The target is a nucleotide kinase from Elizabethkingia, or possibly one domain of it, and the binder was an 87-residue minibinder.

Target sequence: MKKHLLIHGDLRSGKSLLIKNLLNNRTVFKIYCKDPFILSTNFLWSYGAEEKQVLHFEDVNKSIDPREFILYTGFIPVDTQGHKIFTINPRLIIEYSNEIEIPNEHSFIRMFHVVNTNTISYREIISLIHKWNEYTWNK

Starting binder sequence: QILKFKFDVTKPKDAAEFMEEMKEEFKRRLEEVVVNSDKIVEDMYELYGQFLEAFFEAVEKGIIDRKQFIDLAIELYDMILDAEEAQ

The two are predicted to dock like this:
């Protein structure tokens, strides 16, 4: 079972350094996202994203509901002409620009491991990086 | 079987019927996983992606209620995770 990562916290709380370590030796598709539903044209790009291990949503505004990122947990459809549907299951890193309110519903908590960089300990960071690397290889 | 849904998602009535049929199809497949093979989970992932693709533009344009769509997407994905755990 895969969990995606949601990383939030104040400026200079260490989000960038943490993400740099998580992305090390990964193929990454980076997305600067103002609204997940404005990405309809970016879905047409998703051929390239199918070859990436990680989708990294950078600098997400706190007004965006984190539940909406479930839209990217499935597979990427190919073009609309004689297309092939195939499944990719990329790992998501959702990086919020600020600390946010986290959904407390069971379905969300099941799908996303939430990291608050204002409060995470060094020991927890090391454990997170270790588990993150295990998930990638176990697929 | 997956592409039997011949609804125009830009019409609210058809979209509501499509959403309900997707939910029922996932429930049926989840029951089959308990007695059947790993291929069912792969098919559920494919059907989930087809659902997202079919609705994405209509939701973006405000034709389909955004919260309702997200709620269903979460429910469908939750059933995929249940299916994976049942294997």

The site combined helical stretches of the target, around T41, R67 to L71 and S107 to M111, with neighbouring loops and a little of one strand. Every structure and outcome here came from computation, and no affinity was measured. Each variant was compared with the parent sequence, meaning the best design up to that point. Mutated positions always belong to the binder.

## Variant 1: position 70

Mutating I to W at position 70, in helix 3, had a negative predicted effect. Neither the starting design nor this variant could be placed reliably on the target, so no contact explained the result.

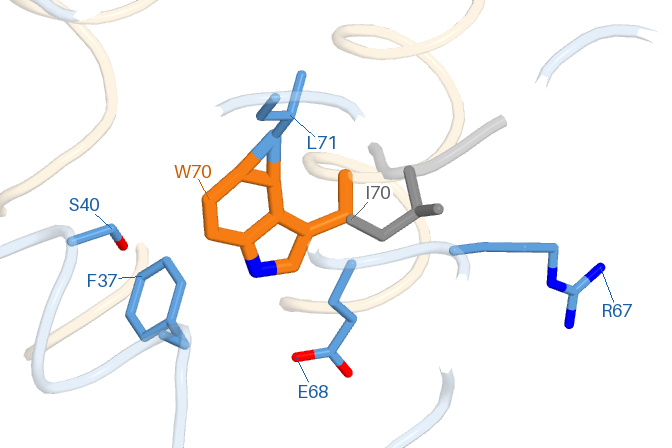
I to W at position 70 near target R67, E68 and L71, with the old side chain gray, the new one orange and target residues blue. Each close-up shows one of several predicted models, with close polar atoms joined by dashes; the text goes by what most predictions agree on, which may be fewer bonds.

## Variant 2: position 66

With R to H at position 66, also in helix 3, predicted binding was weaker. Histidine is shorter and mostly uncharged, but the binder's placement remained too uncertain to say whether that mattered.

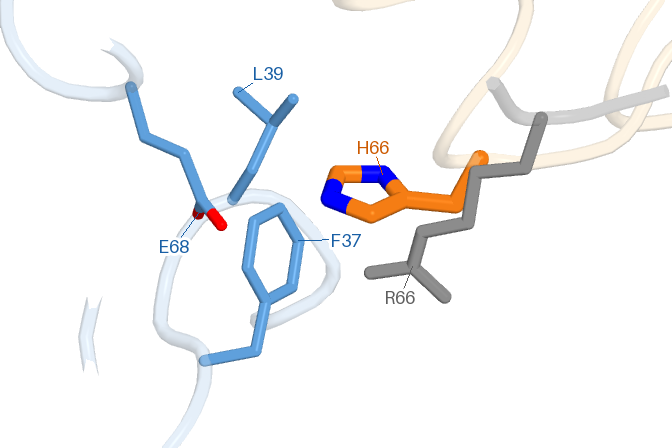
R to H at position 66 near target F37, L39 and E68, with the old binder overlaid on the new pose.

## Variant 3: position 81

Changing L to D at position 81 was expected to reduce affinity. This put a short acid in place of a hydrophobic helix 3 side chain, again with no dependable complex to interpret.

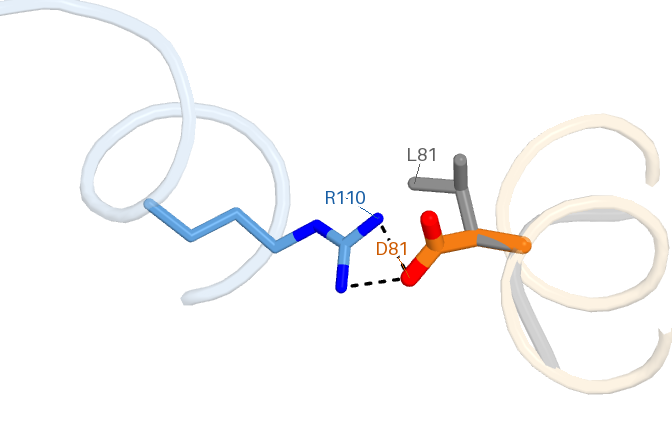
L to D at position 81 near target R110, with the old binder overlaid on the new pose.

## Variant 4: positions 69 and 73

Combining F to I at position 69 with A to E at position 73 gave what was expected to be a weaker binder. The docking stayed unresolved, and the two helix 3 mutations could not be judged separately.

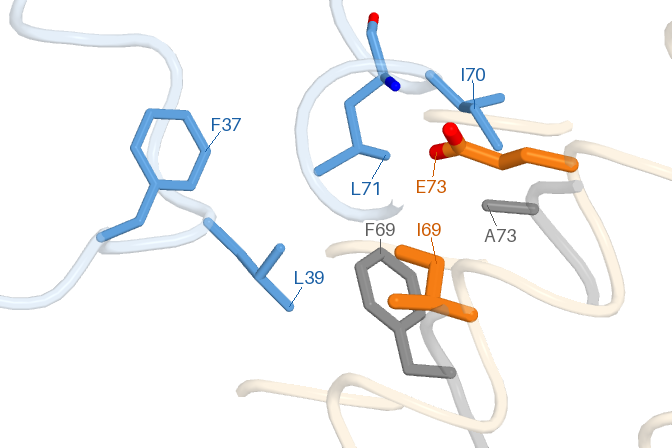
F to I at position 69 and A to E at position 73, near target F37, L39, I70 and L71.

## Variant 5: position 56

For F to H at position 56, in helix 2, the predicted effect was positive. A well-defined complex appeared, in which H56 hydrogen bonded to the backbone of target F37 and lay against target S40. Histidine keeps a flat ring but adds nitrogens that can hydrogen bond, which may have helped settle the binder in one orientation. This became the parent sequence.

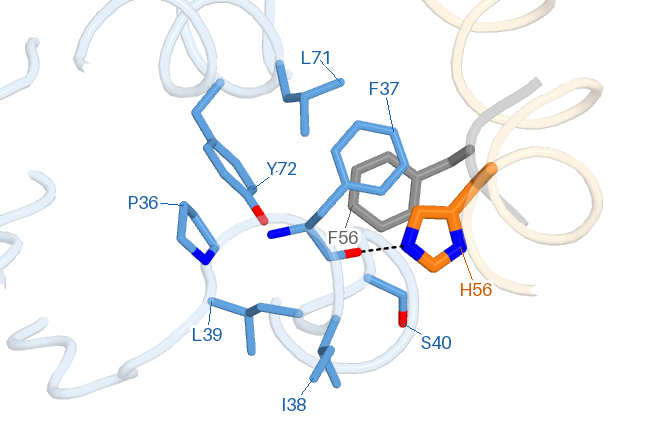
F to H at position 56 near target F37, S40 and L71.

## Variant 6: positions 60 and 74

Together, E to D at position 60 and I to R at position 74 made predicted binding much weaker, and the defined pose was lost. E60 in helix 2 had only grazed target F37 and I38, whereas I74 in helix 3 had nestled against target R67 and I70. A positive charge beside target R67 was a plausible cause, though the pair could not establish that.

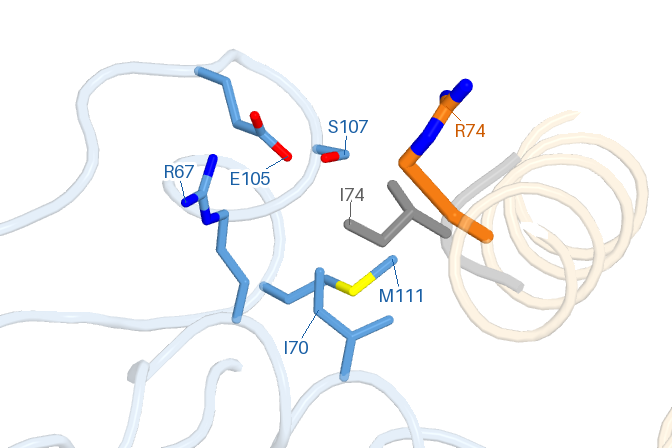
I to R at position 74 near target R67, I70 and M111.

## Variant 7: position 66

Mutating R to M at position 66 was expected to reduce affinity sharply. R66 had formed salt bridges with target D35 and E68 while resting on target F37, and the variant had no reliable placement. Methionine keeps a long chain but has no charge, suggesting that this acidic patch needed a positive partner.

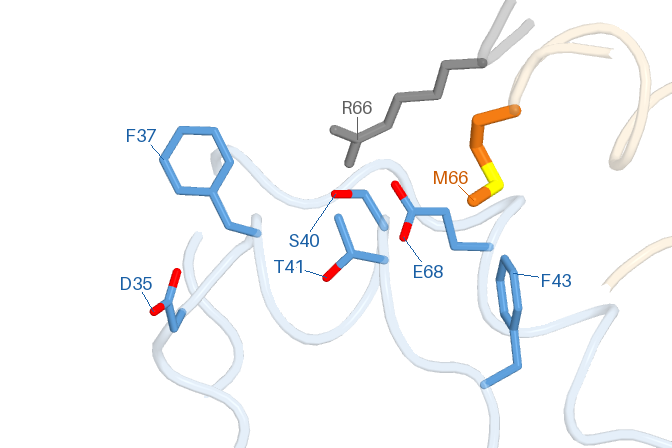
R to M at position 66 near target D35, F37 and E68.

## Variant 8: positions 66 and 67

The predicted effect of R to N at position 66 plus K to E at position 67 was strongly negative. Binder K67 had sat close to the like-charged target R67, so an acid there looked reasonable in isolation. However, asparagine could not replace the salt bridges of R66, which probably contributed to the loss of a defined pose.

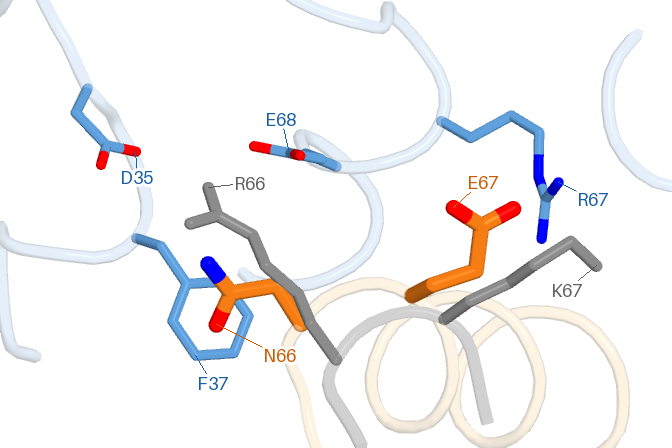
R to N at position 66 and K to E at position 67, overlaid on the earlier pose near target D35, R67 and E68.

## Variant 9: position 81

Swapping L to M at position 81 gave weaker predicted binding. L81 had leaned on target R110, and with methionine the complex became uncertain. Arginine's carbon stem offers a nonpolar surface, which branched leucine may have covered better than flexible methionine.

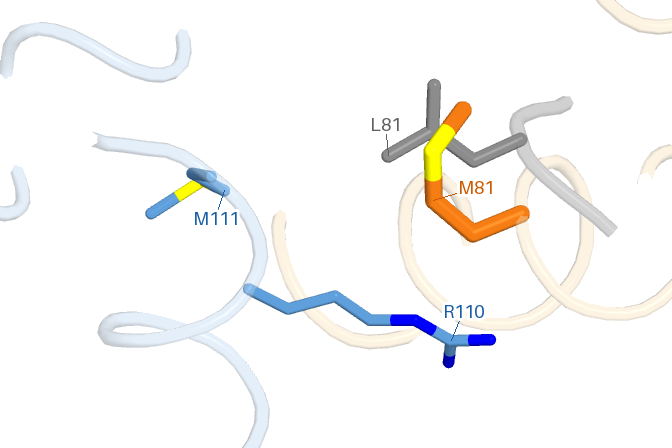
L to M at position 81 near target R110 and M111.

## Variant 10: positions 19 and 78

Pairing M to I at position 19 with D to Q at position 78 was expected to enhance affinity. Position 19, in helix 1, made no consistent target contact either way. In helix 3, the salt bridge from D78 to target R110 gave way to a hydrogen bond from Q78, which also reached target S107. Glutamine's extra length may have helped, but neither mutation was tested alone. Both entered the parent sequence.

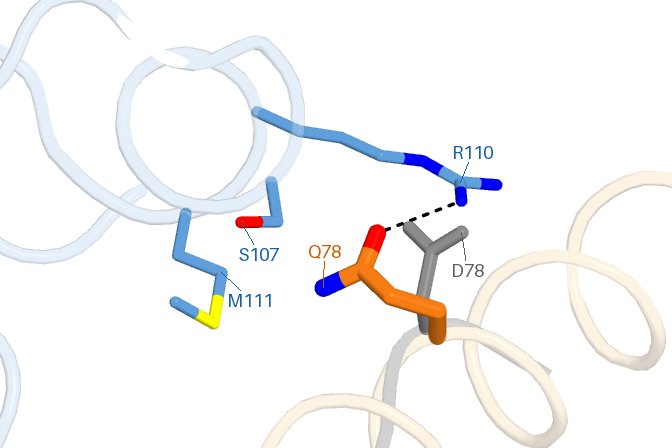
D to Q at position 78 near target S107, R110 and M111.

## Variant 11: position 70

With I to V at position 70, predicted binding was stronger. Valine kept isoleucine's contacts with target R67 and E68 but lost the one with target L71, while binder Y48 gained a hydrogen bond to the backbone of target I70. A smaller side chain may have let the binder seat differently, in keeping with the earlier decline with tryptophan. V70 was carried forward.

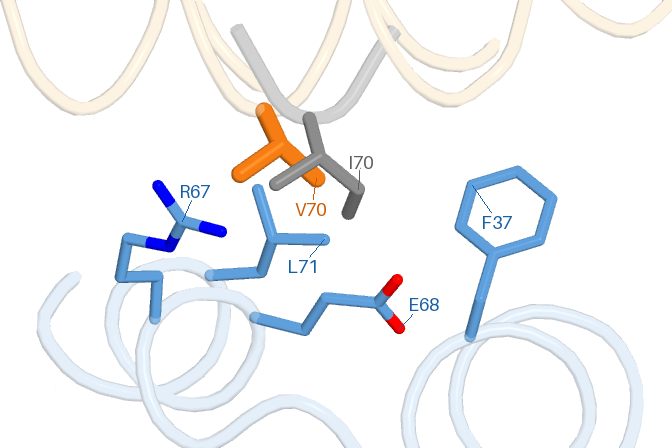
I to V at position 70 near target R67, E68 and L71.

## Variant 12: position 74

On its own, I to R at position 74 had a large negative predicted effect. I74 had been tucked against target R67, I70 and M111, and arginine left no trustworthy pose. A long, charged side chain presumably suited this largely nonpolar patch poorly, which could also account for variant 6.

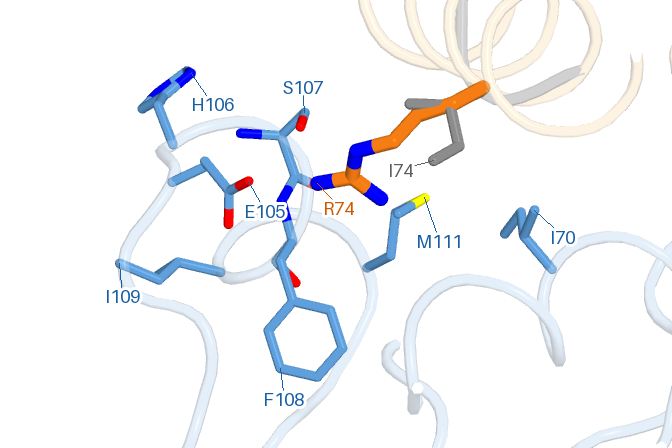
I to R at position 74, overlaid on the earlier pose near target I70, S107 and M111.

## Variant 13: position 81

The variant with L to A at position 81 was expected to be a much weaker binder. Its placement was uncertain, perhaps because a lone methyl group could not reproduce leucine's contact with target R110.

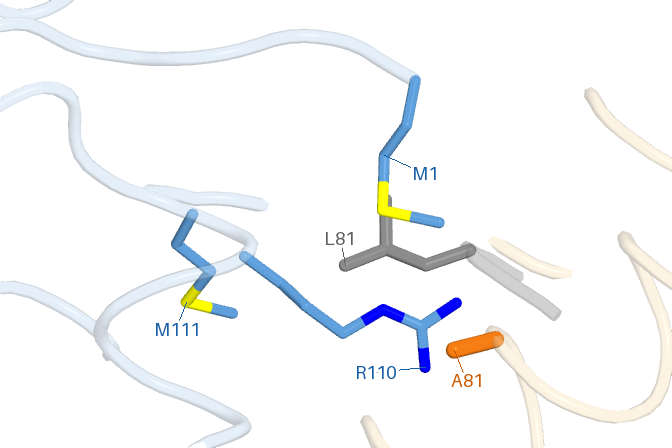
L to A at position 81 near target R110 and M111.

## Variant 14: position 81

Changing L to Y at position 81 also left predicted binding far weaker. Aromatic rings can stack on arginine, yet no defined complex replaced the one with leucine against target R110. With D, M, A and Y all faring worse, the position seemed to need leucine's shape as well as its hydrophobicity.

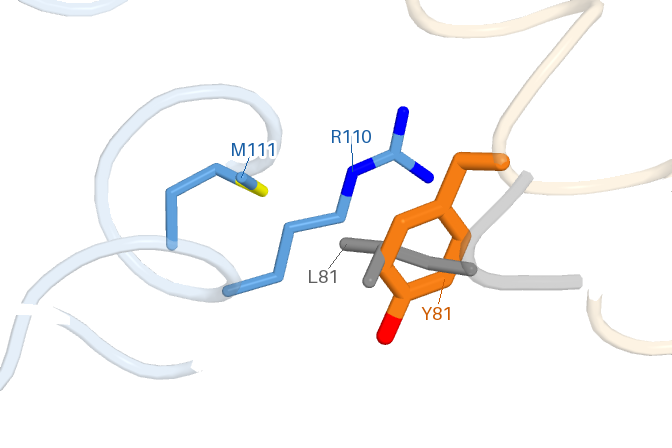
L to Y at position 81 near target R110 and M111.

## Variant 15: position 85

Mutating I in for the acid, E to I at position 85, was expected to reduce affinity greatly. E85, one turn along helix 3 from L81, had formed a salt bridge with target R110. Isoleucine cannot pair with that charge, a likely reason the pose became unreliable.

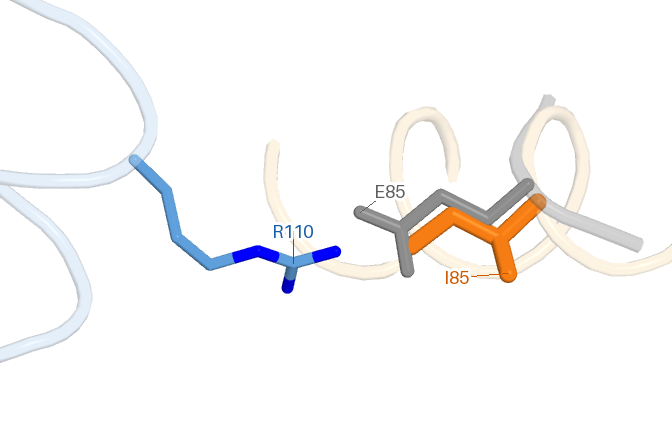
E to I at position 85, overlaid on the earlier pose near target R110.

## Variant 16: position 53

For E to M at position 53, in helix 2, the predicted effect was strongly negative. Glutamate had rested against target P77, while methionine only brushed target T41 and I76. The added hydrophobicity found little to bury against, although these contacts did not fully explain so large a drop.

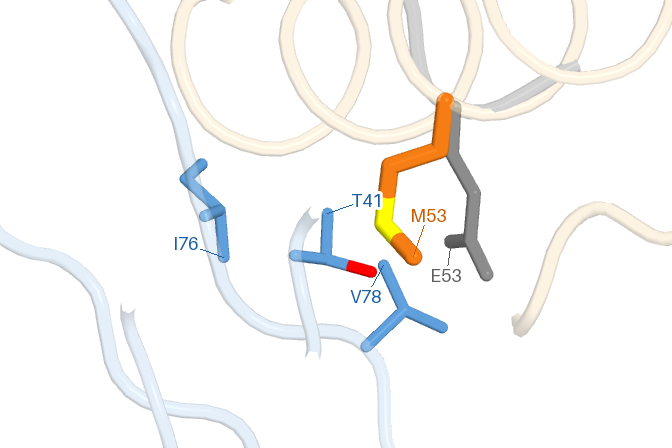
E to M at position 53 near target T41, I76 and V78, with the old binder overlaid on the new pose.

## Variant 17: positions 45 and 69

Combining Y to W at position 45 with F to A at position 69 gave what was expected to be a stronger binder. In helix 2, the larger W45 ring kept the contact with target N89 and added target I88. In helix 3, A69 gave up phenylalanine's packing against target F37 and L71, only skimming the latter.

Binder H56 now touched target L71 and hydrogen bonded to its backbone, while binder Y48 moved its hydrogen bond from the backbone of target I70 to target T73. Removing one ring may have made room as the other extended the interface, but their contributions were not separated. Both were kept.

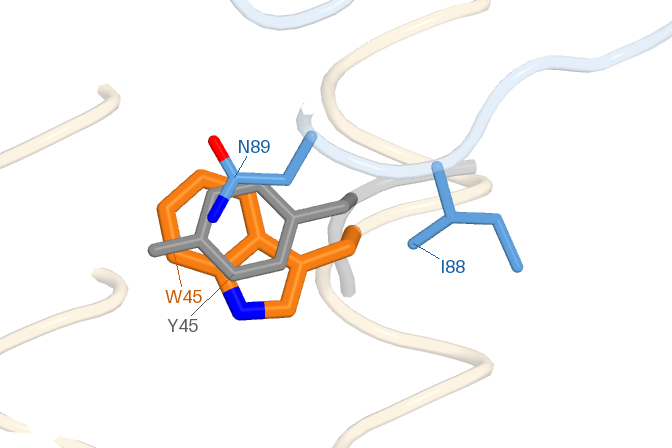
Y to W at position 45 near target I88 and N89.

## Variant 18: positions 38 and 49

With D to E at position 38 and G to S at position 49, predicted binding was much weaker. Position 38, in a loop, had no lasting target contact in either form. G49 in helix 2 had lightly touched target G74 and I76, whereas S49 pressed against target G74, F75 and I76 and hydrogen bonded to the G74 backbone.

Elsewhere, binder W45 lost target N89, binder H56 lost target T41, and binder I74 lost target R67. Serine may have propped the binder away from those contacts, though it was never tested alone.

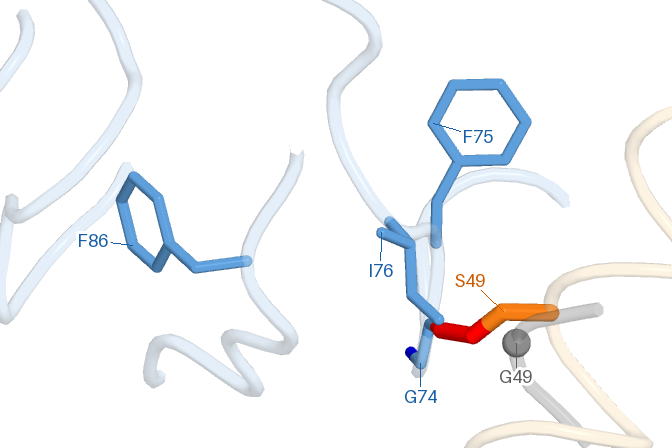
G to S at position 49 near target G74, F75 and I76.

## What this target wants

Variant 17 was the best design overall, with a confidently modelled interface and far stronger predicted binding than the start. It carried I19, W45, H56, A69, V70 and Q78.

Final binder sequence: QILKFKFDVTKPKDAAEFIEEMKEEFKRRLEEVVVNSDKIVEDMWELYGQFLEAFHEAVEKGIIDRKQAVDLAIELYQMILDAEEAQ

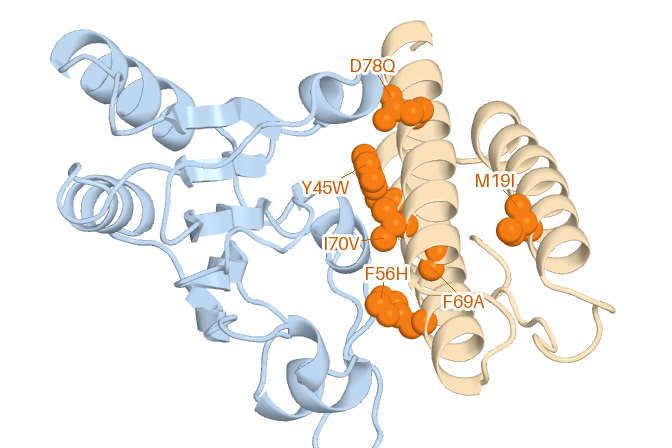
The final complex, with the target pale blue, the binder pale orange and side chains that differ from the start as orange spheres.

On binder helix 3, the predictions favored charged ends around a nonpolar middle. R66 paired with target E68, small V70 fitted against target R67, E68 and L71, and I74 met target R67, I70 and M111. Target R110 was surrounded by a branched hydrophobe (L81), a hydrogen-bonding amide (Q78) and two acids (D82 and E85). Binder D71 and E84 paired with target R67 and K2, and binder Y77 hydrogen bonded to target H4, but these three were never varied.

On helix 2, the predictions favored a polar ring at position 56, ultimately against target T41 and L71, and a large aromatic at 45 against target I88 and N89, the latter tested only alongside alanine at 69. Binder E46, Y48 and L52, also never varied, contacted target F86, T73 and L71 respectively.

The predictions argued against removing the charge at binder position 66 or 85, adding bulk at 70, placing arginine at 74 or methionine at 53, and replacing leucine at 81. More tentatively, they favored keeping glycine at 49, where new local contacts came with losses across the rest of the interface.